Biochemist: The target is a bAvd-like domain-containing protein from Eubacterium: MTESRTLQKIKDMIAYANKALLHFPKIERGGMVQEIKQSMYHLLRLCIQCDQKFYKKNTLQEMSTEKEYIQSLIGIAANRDHKYLDMKKYEIWSNYLVEIGKLIGARMRAESKKS

The starting antibody Fv, numbered sequentially along each chain, is: VH: EVKLHQSGAELVNPGASVKISCKAPGYLFLAASVEWVKQRPGHGLEWIGEINSFTGTTNYNEKFKDKATFTADTSSNTAYMQLSSLTSDDSAVYYCAKGDFLYWGQGTTVTVSS VL: DIELTQSPSSMYASLGERVTITCKASQDDVVILNWFQQKPGKSPKTLIYHADQLADGVPSRFSGSGSGQDYSLIISSLEFEDMGIYYCLQDSYSSFTFGGGTKLELK

Co-folded model of the target and the binder:
Amino acid sequence: MTESRTLQKIKDMIAYANKALLHFPKIERGGMVQEIKQSMYHLLRLCIQCDQKFYKKNTLQEMSTEKEYIQSLIGIAANRDHKYLDMKKYEIWSNYLVEIGKLIGARMRAESKKS
Amino acid sequence: EVKLHQSGAELVNPGASVKISCKAPGYLFLAASVEWVKQRPGHGLEWIGEINSFTGTTNYNEKFKDKATFTADTSSNTAYMQLSSLTSDDSAVYYCAKGDFLYWGQGTTVTVSS
Amino acid sequence: DIELTQSPSSMYASLGERVTITCKASQDDVVILNWFQQKPGKSPKTLIYHADQLADGVPSRFSGSGSGQDYSLIISSLEFEDMGIYYCLQDSYSSFTFGGGTKLELK
């Protein structure tokens, strides 16, 4: 079976993010870097669970929350006080999250149609 | 409106290769994937494959994996498709698309002479 | 790969008529189905994405519906500029497929 488009997009985001995270300060390796990585890997696990379940509503809602958490963390990383993430990298990473969010939304609408 | 710009029409000999370009405006290149589509007269639309411009990862339709090769150049915001060992069956209009097919190029006509 | 079967392959319709074009997927878990319009000599234009979301700049007379295996594109009141060929596309998986197309002509 071909992997879901949602899963593919999450993997692509993680590959990009791992490169961007290399430029974060050493002091953040156990802090913000670890938190962002853990959140992205959790989103990945949720998507695998979602792809294996018939009733997906709760898992899709958890994915939506996790995606928004990642978006918030990279926003903090890019803000003018931290500047761990330049604006170009922030925009690219945010675009991955927007695409993932649209796919989660589409799957939630399809899930609401199950009777 | 954002517009993808493809290279011009090609008239080529059988057995040759051709390289088609697809240029996006800088901010639209943020959408990582570029899709490639073939349209022969009377045959509808066929997905050839895609490239992720930032990772270089490619995904080919099995039918085209020995025919098409994708590359991307982030510094010029341009994706490329090379078609090799051309035959008359490769005569078609080729499109690029981005944003999960929301934005399309104008098409590039490839004509393989007999 | 998921096969998409469009119906009808061609049709005639009158101005102001409600038009329905269908797309049937070979598997019942297709959630990401798009609809495109192509006029002669032009690039395809996205009308509907993700089954039921109207693309920006597309007139409100177009709508999409469906889930599982059965999807429809609806034109609520046909206008002259709506003539052309309509395609569905599934992109729920890494291997994308187009439907065979539906040619819409003025009666």
């Amino acid at each position: 079976m071909t992997e879901s488009r949602t899963l593919q997009k999450i993997k692509d985001m993680i590959a990009y993010a791992n490169k961007a995270l290399l430029h974060f300060p050493k002091i953040e390796r156990g802090g913000m870097v670890q938190e962002i990585k853990q959140s992205m890997y959790h989103l990945l696990r949720l998507c695998i669970q979602c792809d294996q379940k018939f009733y997906k509503k709760n898992t899709l809602q958890e994915m939506s929350t996790e995606k928004e958490y990642i978006q918030s963390l990279i926003g903090i990383a890019a803000n003018r006080d931290h500047k761990y993430l330049d604006m170009k990298k922030y925009e690219i990473w945010s675009n991955y999250l927007v695409e993932i969010g649209k796919l989660i939304g589409a799957r939630m609408r399809a899930e609401s149609k199950k009777s | 409106e954002v517009k993808l710009h493809q290279s011009g029409a090609e008239l080529v000999n059988p057995g040759a290769s051709v390289k088609i370009s697809c240029k996006a405006p800088g901010y639209l290149f943020l959408a990582a994937s570029v899709e490639w589509v073939k349209q022969r007269p009377g045959h509808g639309l066929e997905w050839i494959g895609e490239i992720n411009s930032f990772t270089g990862t490619t995904n080919y339709n099995e039918k085209f994996k020995d025919k098409a090769t994708f590359t991307a150049d982030t510094s010029s915001n341009t994706a490329y498709m090379q078609l090799s060992s051309l035959t008359s069956d490769d005569s078609a209009v080729y499109y690029c698309a981005k944003g999960d097919f929301l934005y399309w190029g104008q098409g590039t006509t490839v004509t393989v002479s007999s | 790969d998921i096969e998409l079967t469009q119906s009808p392959s061609s049709m005639y319709a009158s101005l102001g008529e409600r038009v329905t074009i269908t797309c049937k997927a070979s598997q019942d878990d297709v959630v990401i189905l798009n609809w495109f319009q192509q006029k002669p000599g032009k690039s395809p234009k996205t009308l509907i994405y993700h089954a039921d979301q109207l693309a920006d700049g597309v007139p409100s007379r177009f709508s999409g519906s469906g889930s599982g295996q059965d999807y429809s594109l609806i034109i609520s009141s046909l206008e002259f500029e709506d003539m052309g060929i309509y395609y569905c596309l599934q992109d729920s998986y890494s291997s994308f497929t187009f439907g065979g197309g539906t040619k819409l002509e003025l009666k």

Where do they meet?

Structural biologist: On a mostly helical surface formed by target residues 2–19 and 91–113, rich in arginine and lysine. All structures and binding outcomes here are predictions from modelling, not measurements.

Biochemist: Is predicted binding up, down or flat after heavy-chain L30T?

Structural biologist: Down, by a lot. Leu30 in CDR-H1 rests against target Ile92, and its backbone hydrogen-bonds to target Asn95. The variant has no reliable pose; shorter, more polar threonine probably covers Ile92 poorly.

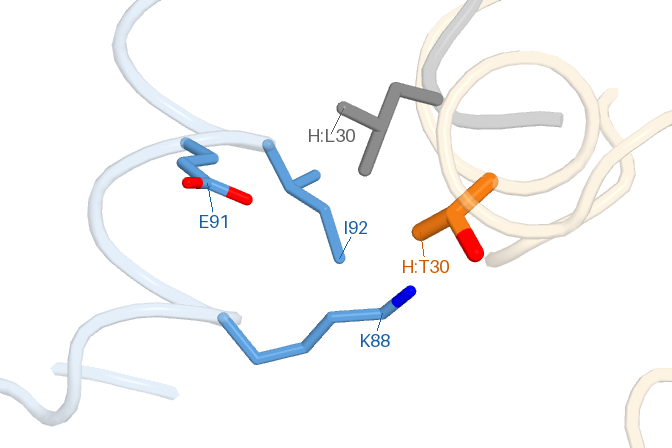
Heavy-chain L30T overlaid on the earlier pose near target Lys88, Glu91 and Ile92, with the old side chain gray, the new orange and target residues blue. In every panel, a dashed line is a polar contact in that particular model; a bond that most other predictions lack is treated as absent in the text.

Biochemist: Is heavy-chain E50L likely to make the antibody stickier?

Structural biologist: No, likely much less sticky. Glu50 in CDR-H2 forms a salt bridge with target Arg5. Leucine cannot balance that charge, which may be why no convincing complex emerges.

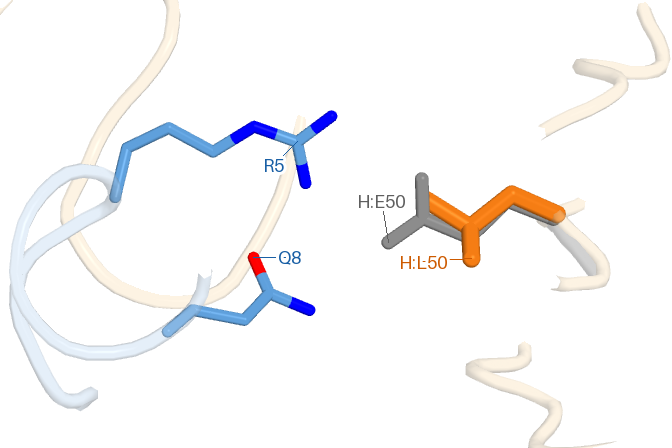
Heavy-chain E50L overlaid on the earlier pose, with target Arg5 and Gln8.

Biochemist: What does heavy-chain N52D do to affinity?

Structural biologist: It is predicted to reduce it. Asn52 in CDR-H2 hydrogen-bonds to target Tyr96. Aspartate adds negative charge near target Asp12, a possible penalty, though the variant's placement is uncertain.

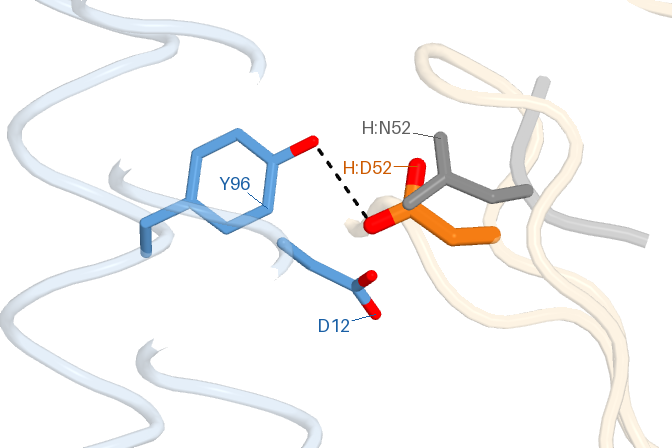
Heavy-chain N52D with target Asp12 and Tyr96.

Biochemist: How does heavy-chain E50P/light-chain Q53R rank against the working design?

Structural biologist: The working design is predicted to bind more strongly. Proline removes the acid that pairs with target Arg5, while arginine puts positive charge where CDR-L2 Gln53 lies against target Arg109. Either could hurt, and there is no trustworthy pose to inspect.

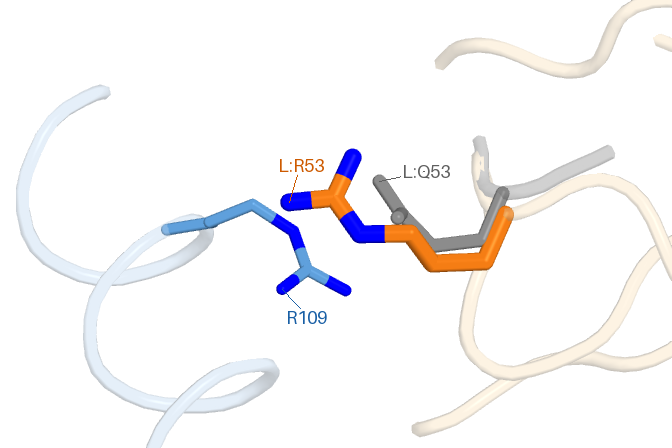
Light-chain Q53R with target Arg109.

Biochemist: Is heavy-chain A32V an improvement or a regression?

Structural biologist: A large predicted regression. Ala32 in CDR-H1 sits against target Tyr96. Valine's branching may fit badly there, but the modelled complex is too uncertain to show it.

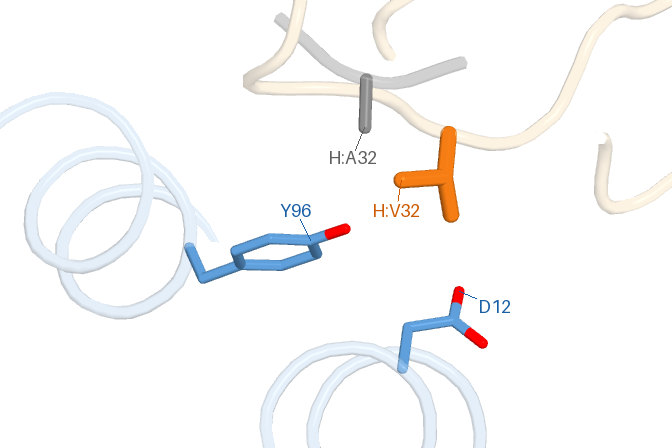
Heavy-chain A32V with target Asp12 and Tyr96.

Biochemist: Which way does binding go after heavy-chain E35D?

Structural biologist: Down, in the model. Glu35 in CDR-H1 also forms a salt bridge with target Arg5, whereas aspartate makes no consistent target contact. It has the same charge but is one carbon shorter, so reach seems to matter.

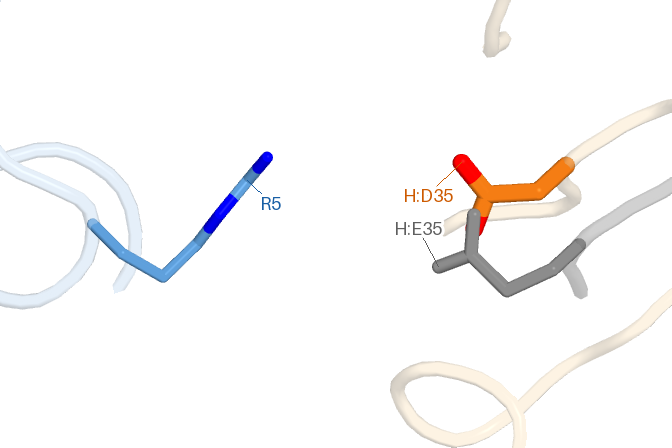
Heavy-chain E35D with target Arg5.

Biochemist: Would light-chain Q53N make it stickier?

Structural biologist: No, it is expected to be far less sticky. Asparagine keeps the amide but may fall short of target Arg109, which glutamine touches. Without a dependable pose, that remains an inference.

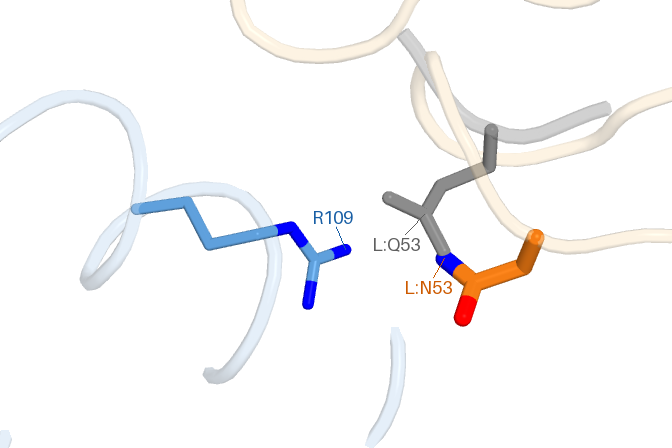
Light-chain Q53N with target Arg109.

Biochemist: What happens to affinity with heavy-chain N59H/light-chain D52Q?

Structural biologist: Predicted affinity falls sharply. Heavy-chain Asn59 in CDR-H2 only grazes target Gln8, but light-chain Asp52 in CDR-L2 forms salt bridges with target Arg109 and Lys113. Losing that charge is the natural suspect, although neither swap is isolated and the pose is unresolved.

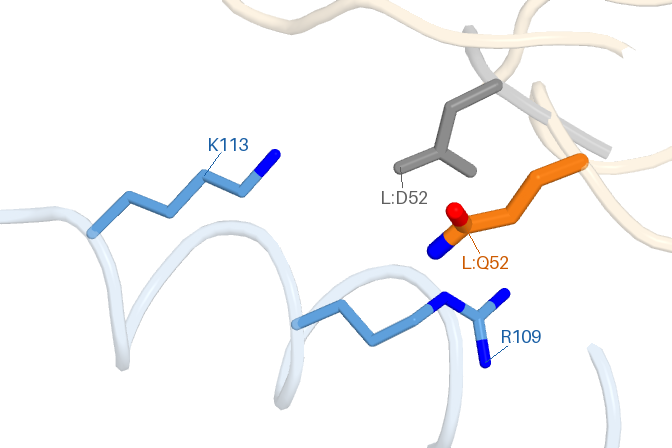
Light-chain D52Q with target Arg109 and Lys113.

Biochemist: Which binds more strongly, light-chain S92F or the working design?

Structural biologist: The variant appears stronger in the prediction and becomes the working design. Neither serine nor phenylalanine at this CDR-L3 position touches the target consistently, so the contacts don't explain the gain.

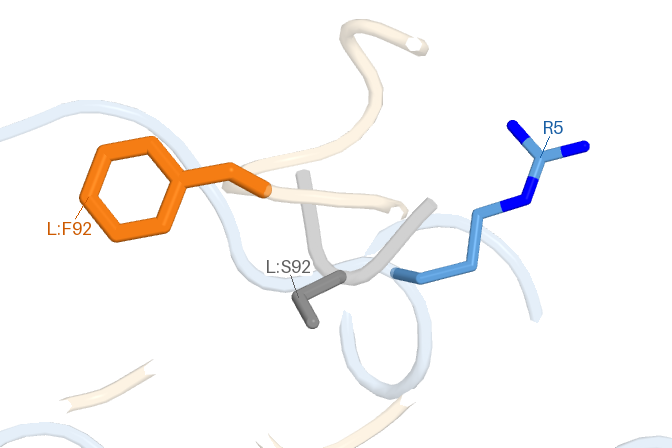
Light-chain S92F with target Arg5.

Biochemist: Is adding heavy-chain S33Y a step forward or back?

Structural biologist: A predicted step forward, and it is kept. Ser33 in CDR-H1 just brushes target Arg5. Tyrosine lies against target Arg5, Lys9 and Asp12 and hydrogen-bonds to Asp12. A ring with a hydroxyl plausibly suits this patch, offering a flat face for long side chains and a donor for the acid.

Light-chain Phe92 now also touches target Arg107 and forms a backbone-to-backbone hydrogen bond with target Arg5. Heavy-chain Asp100 comes close to target Glu99, a like-charge pairing that is apparently tolerated.

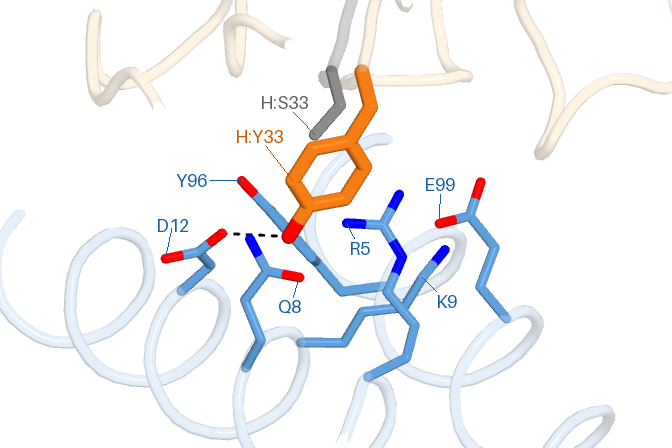
Heavy-chain S33Y with target Arg5, Gln8, Lys9, Asp12, Tyr96 and Glu99.

Biochemist: Up, down or flat with heavy-chain A32P/N52D?

Structural biologist: Predicted up, and both swaps carry forward. Ala32 by now only skims target Tyr96, while proline packs against it and may stiffen the loop. Asn52 hydrogen-bonds to target Asp12 and Tyr96; aspartate keeps the Tyr96 bond and adds packing there, but faces Asp12 with a like charge. Heavy-chain Thr55 gains contact with target Tyr16.

N52D alone hurts in the starting design, so its effect may depend on its neighbours, or proline may outweigh its cost. Neither swap can take sole credit.

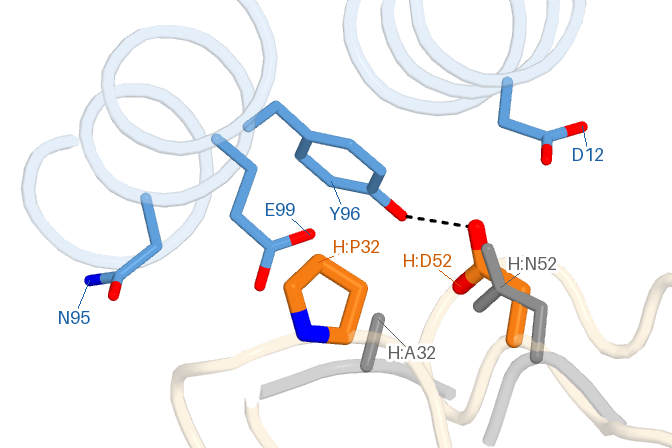
Heavy-chain A32P/N52D with target Asp12, Asn95, Tyr96 and Glu99.

Biochemist: Is light-chain Y93F likely to be stickier?

Structural biologist: No, likely far less sticky. Tyr93 in CDR-L3 rests on target Thr2. Only a hydroxyl is removed, yet no credible pose remains. A polar tip may suit this spot, but the packing contact alone doesn't explain so large a loss.

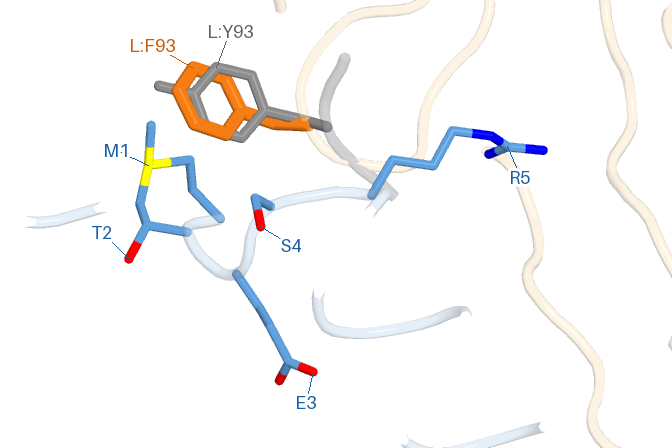
Light-chain Y93F with target residues Met1 through Arg5.

Biochemist: What does heavy-chain D52M/light-chain F96W do to affinity?

Structural biologist: It greatly reduces it, by prediction. Methionine touches target Asp12 but loses aspartate's hydrogen bond and packing with target Tyr96. Tryptophan in CDR-L3 lies against target Arg5, as phenylalanine does.

Elsewhere, light-chain Ile32 and Asp91 gain contact with target Arg5, and light-chain Ser67 with target Lys113. However, heavy-chain Asp100 loses its salt bridge to target Arg5, and heavy-chain Tyr33 and Thr55 lose target Lys9 and Tyr16, respectively. The new packing seems a poor trade, whichever swap is responsible.

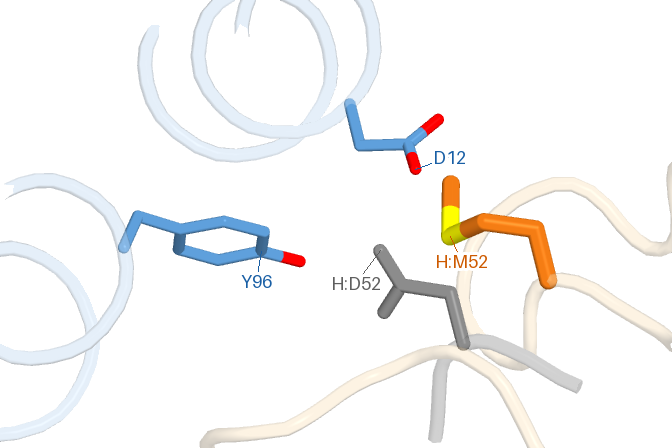
Heavy-chain D52M with target Asp12 and Tyr96.

Biochemist: How does heavy-chain D52W rank against the working design?

Structural biologist: The working design is predicted to bind far more strongly. Tryptophan touches target Asp12, Tyr16 and Tyr96 and removes the like-charge pairing, but loses the hydrogen bond to Tyr96. Together with the methionine variant, this suggests that a small polar side chain serves better than bulk.

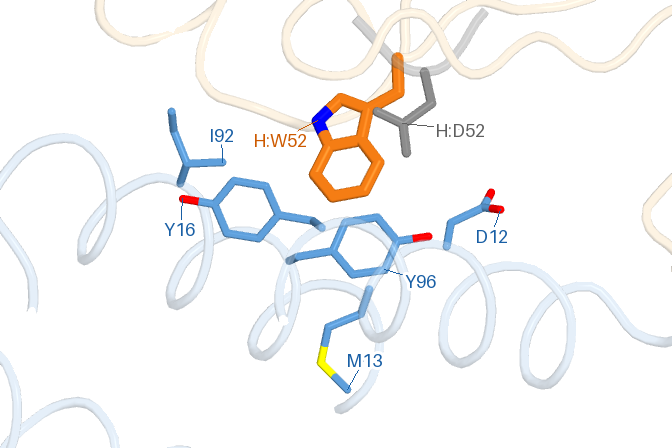
Heavy-chain D52W with target Asp12, Met13, Tyr16, Ile92 and Tyr96.

Biochemist: Is heavy-chain P32M an improvement or a regression?

Structural biologist: A predicted regression. Methionine keeps proline's contact with target Tyr96, reaches target Lys9 and Glu99, and forms a backbone hydrogen bond to Glu99. Those extra contacts don't explain a loss; perhaps proline's compact rigidity is worth more.

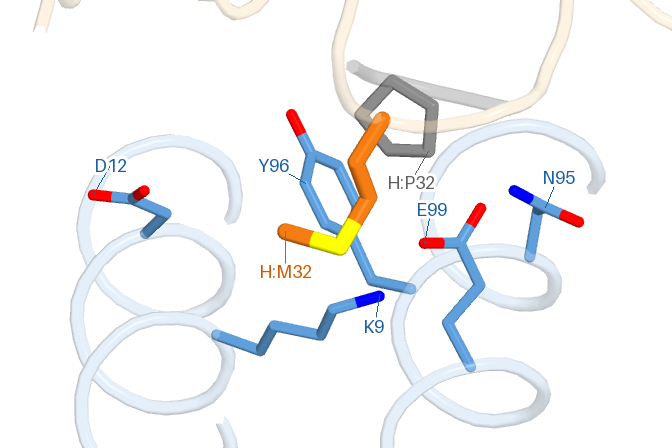
Heavy-chain P32M with target Lys9, Asp12, Asn95, Tyr96 and Glu99.

Biochemist: Which design is best overall?

Structural biologist: The one with heavy-chain A32P/S33Y/N52D and light-chain S92F. It has a confidently modelled interface and is predicted to bind far better than the start: VH: EVKLHQSGAELVNPGASVKISCKAPGYLFLAPYVEWVKQRPGHGLEWIGEIDSFTGTTNYNEKFKDKATFTADTSSNTAYMQLSSLTSDDSAVYYCAKGDFLYWGQGTTVTVSS VL: DIELTQSPSSMYASLGERVTITCKASQDDVVILNWFQQKPGKSPKTLIYHADQLADGVPSRFSGSGSGQDYSLIISSLEFEDMGIYYCLQDFYSSFTFGGGTKLELK

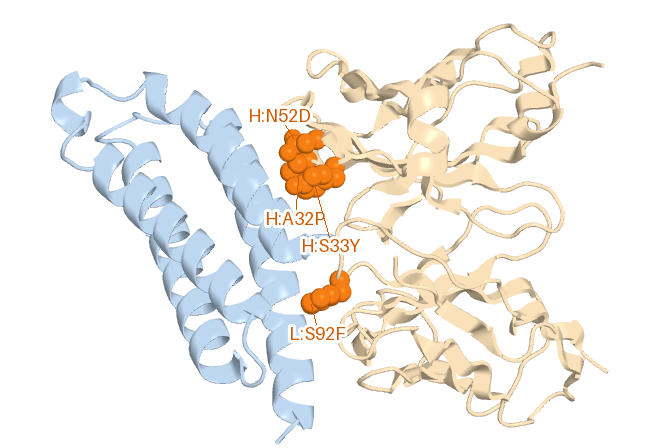
The final complex, with the target pale blue, the antibody pale orange and side chains that differ from the start as orange spheres.

Biochemist: What does this target want from a binder?

Structural biologist: The predictions favor acids that reach its basic residues: heavy-chain Glu35, Glu50 and Asp100 around target Arg5, with Asp100 also serving target Lys9, and light-chain Asp52 at target Arg109 and Lys113.

Around target Tyr16, Ile92 and Tyr96, they favor nonpolar packing from heavy-chain Leu30, Pro32 and Phe54, plus a small hydrogen-bonding side chain at heavy-chain 52. Heavy-chain Tyr33 supplies a ring and hydroxyl for target Lys9 and Asp12. On the light chain, they favor Phe92 by target Arg107, Tyr93 at target Thr2 and Gln53 at target Arg109.

They argue against shortening or neutralizing the acids paired with basic residues, putting valine or methionine at heavy-chain 32, and adding bulk at heavy-chain 52. Even conservative swaps, such as shortening light-chain Gln53 or removing the hydroxyl of light-chain Tyr93, are predicted to be costly.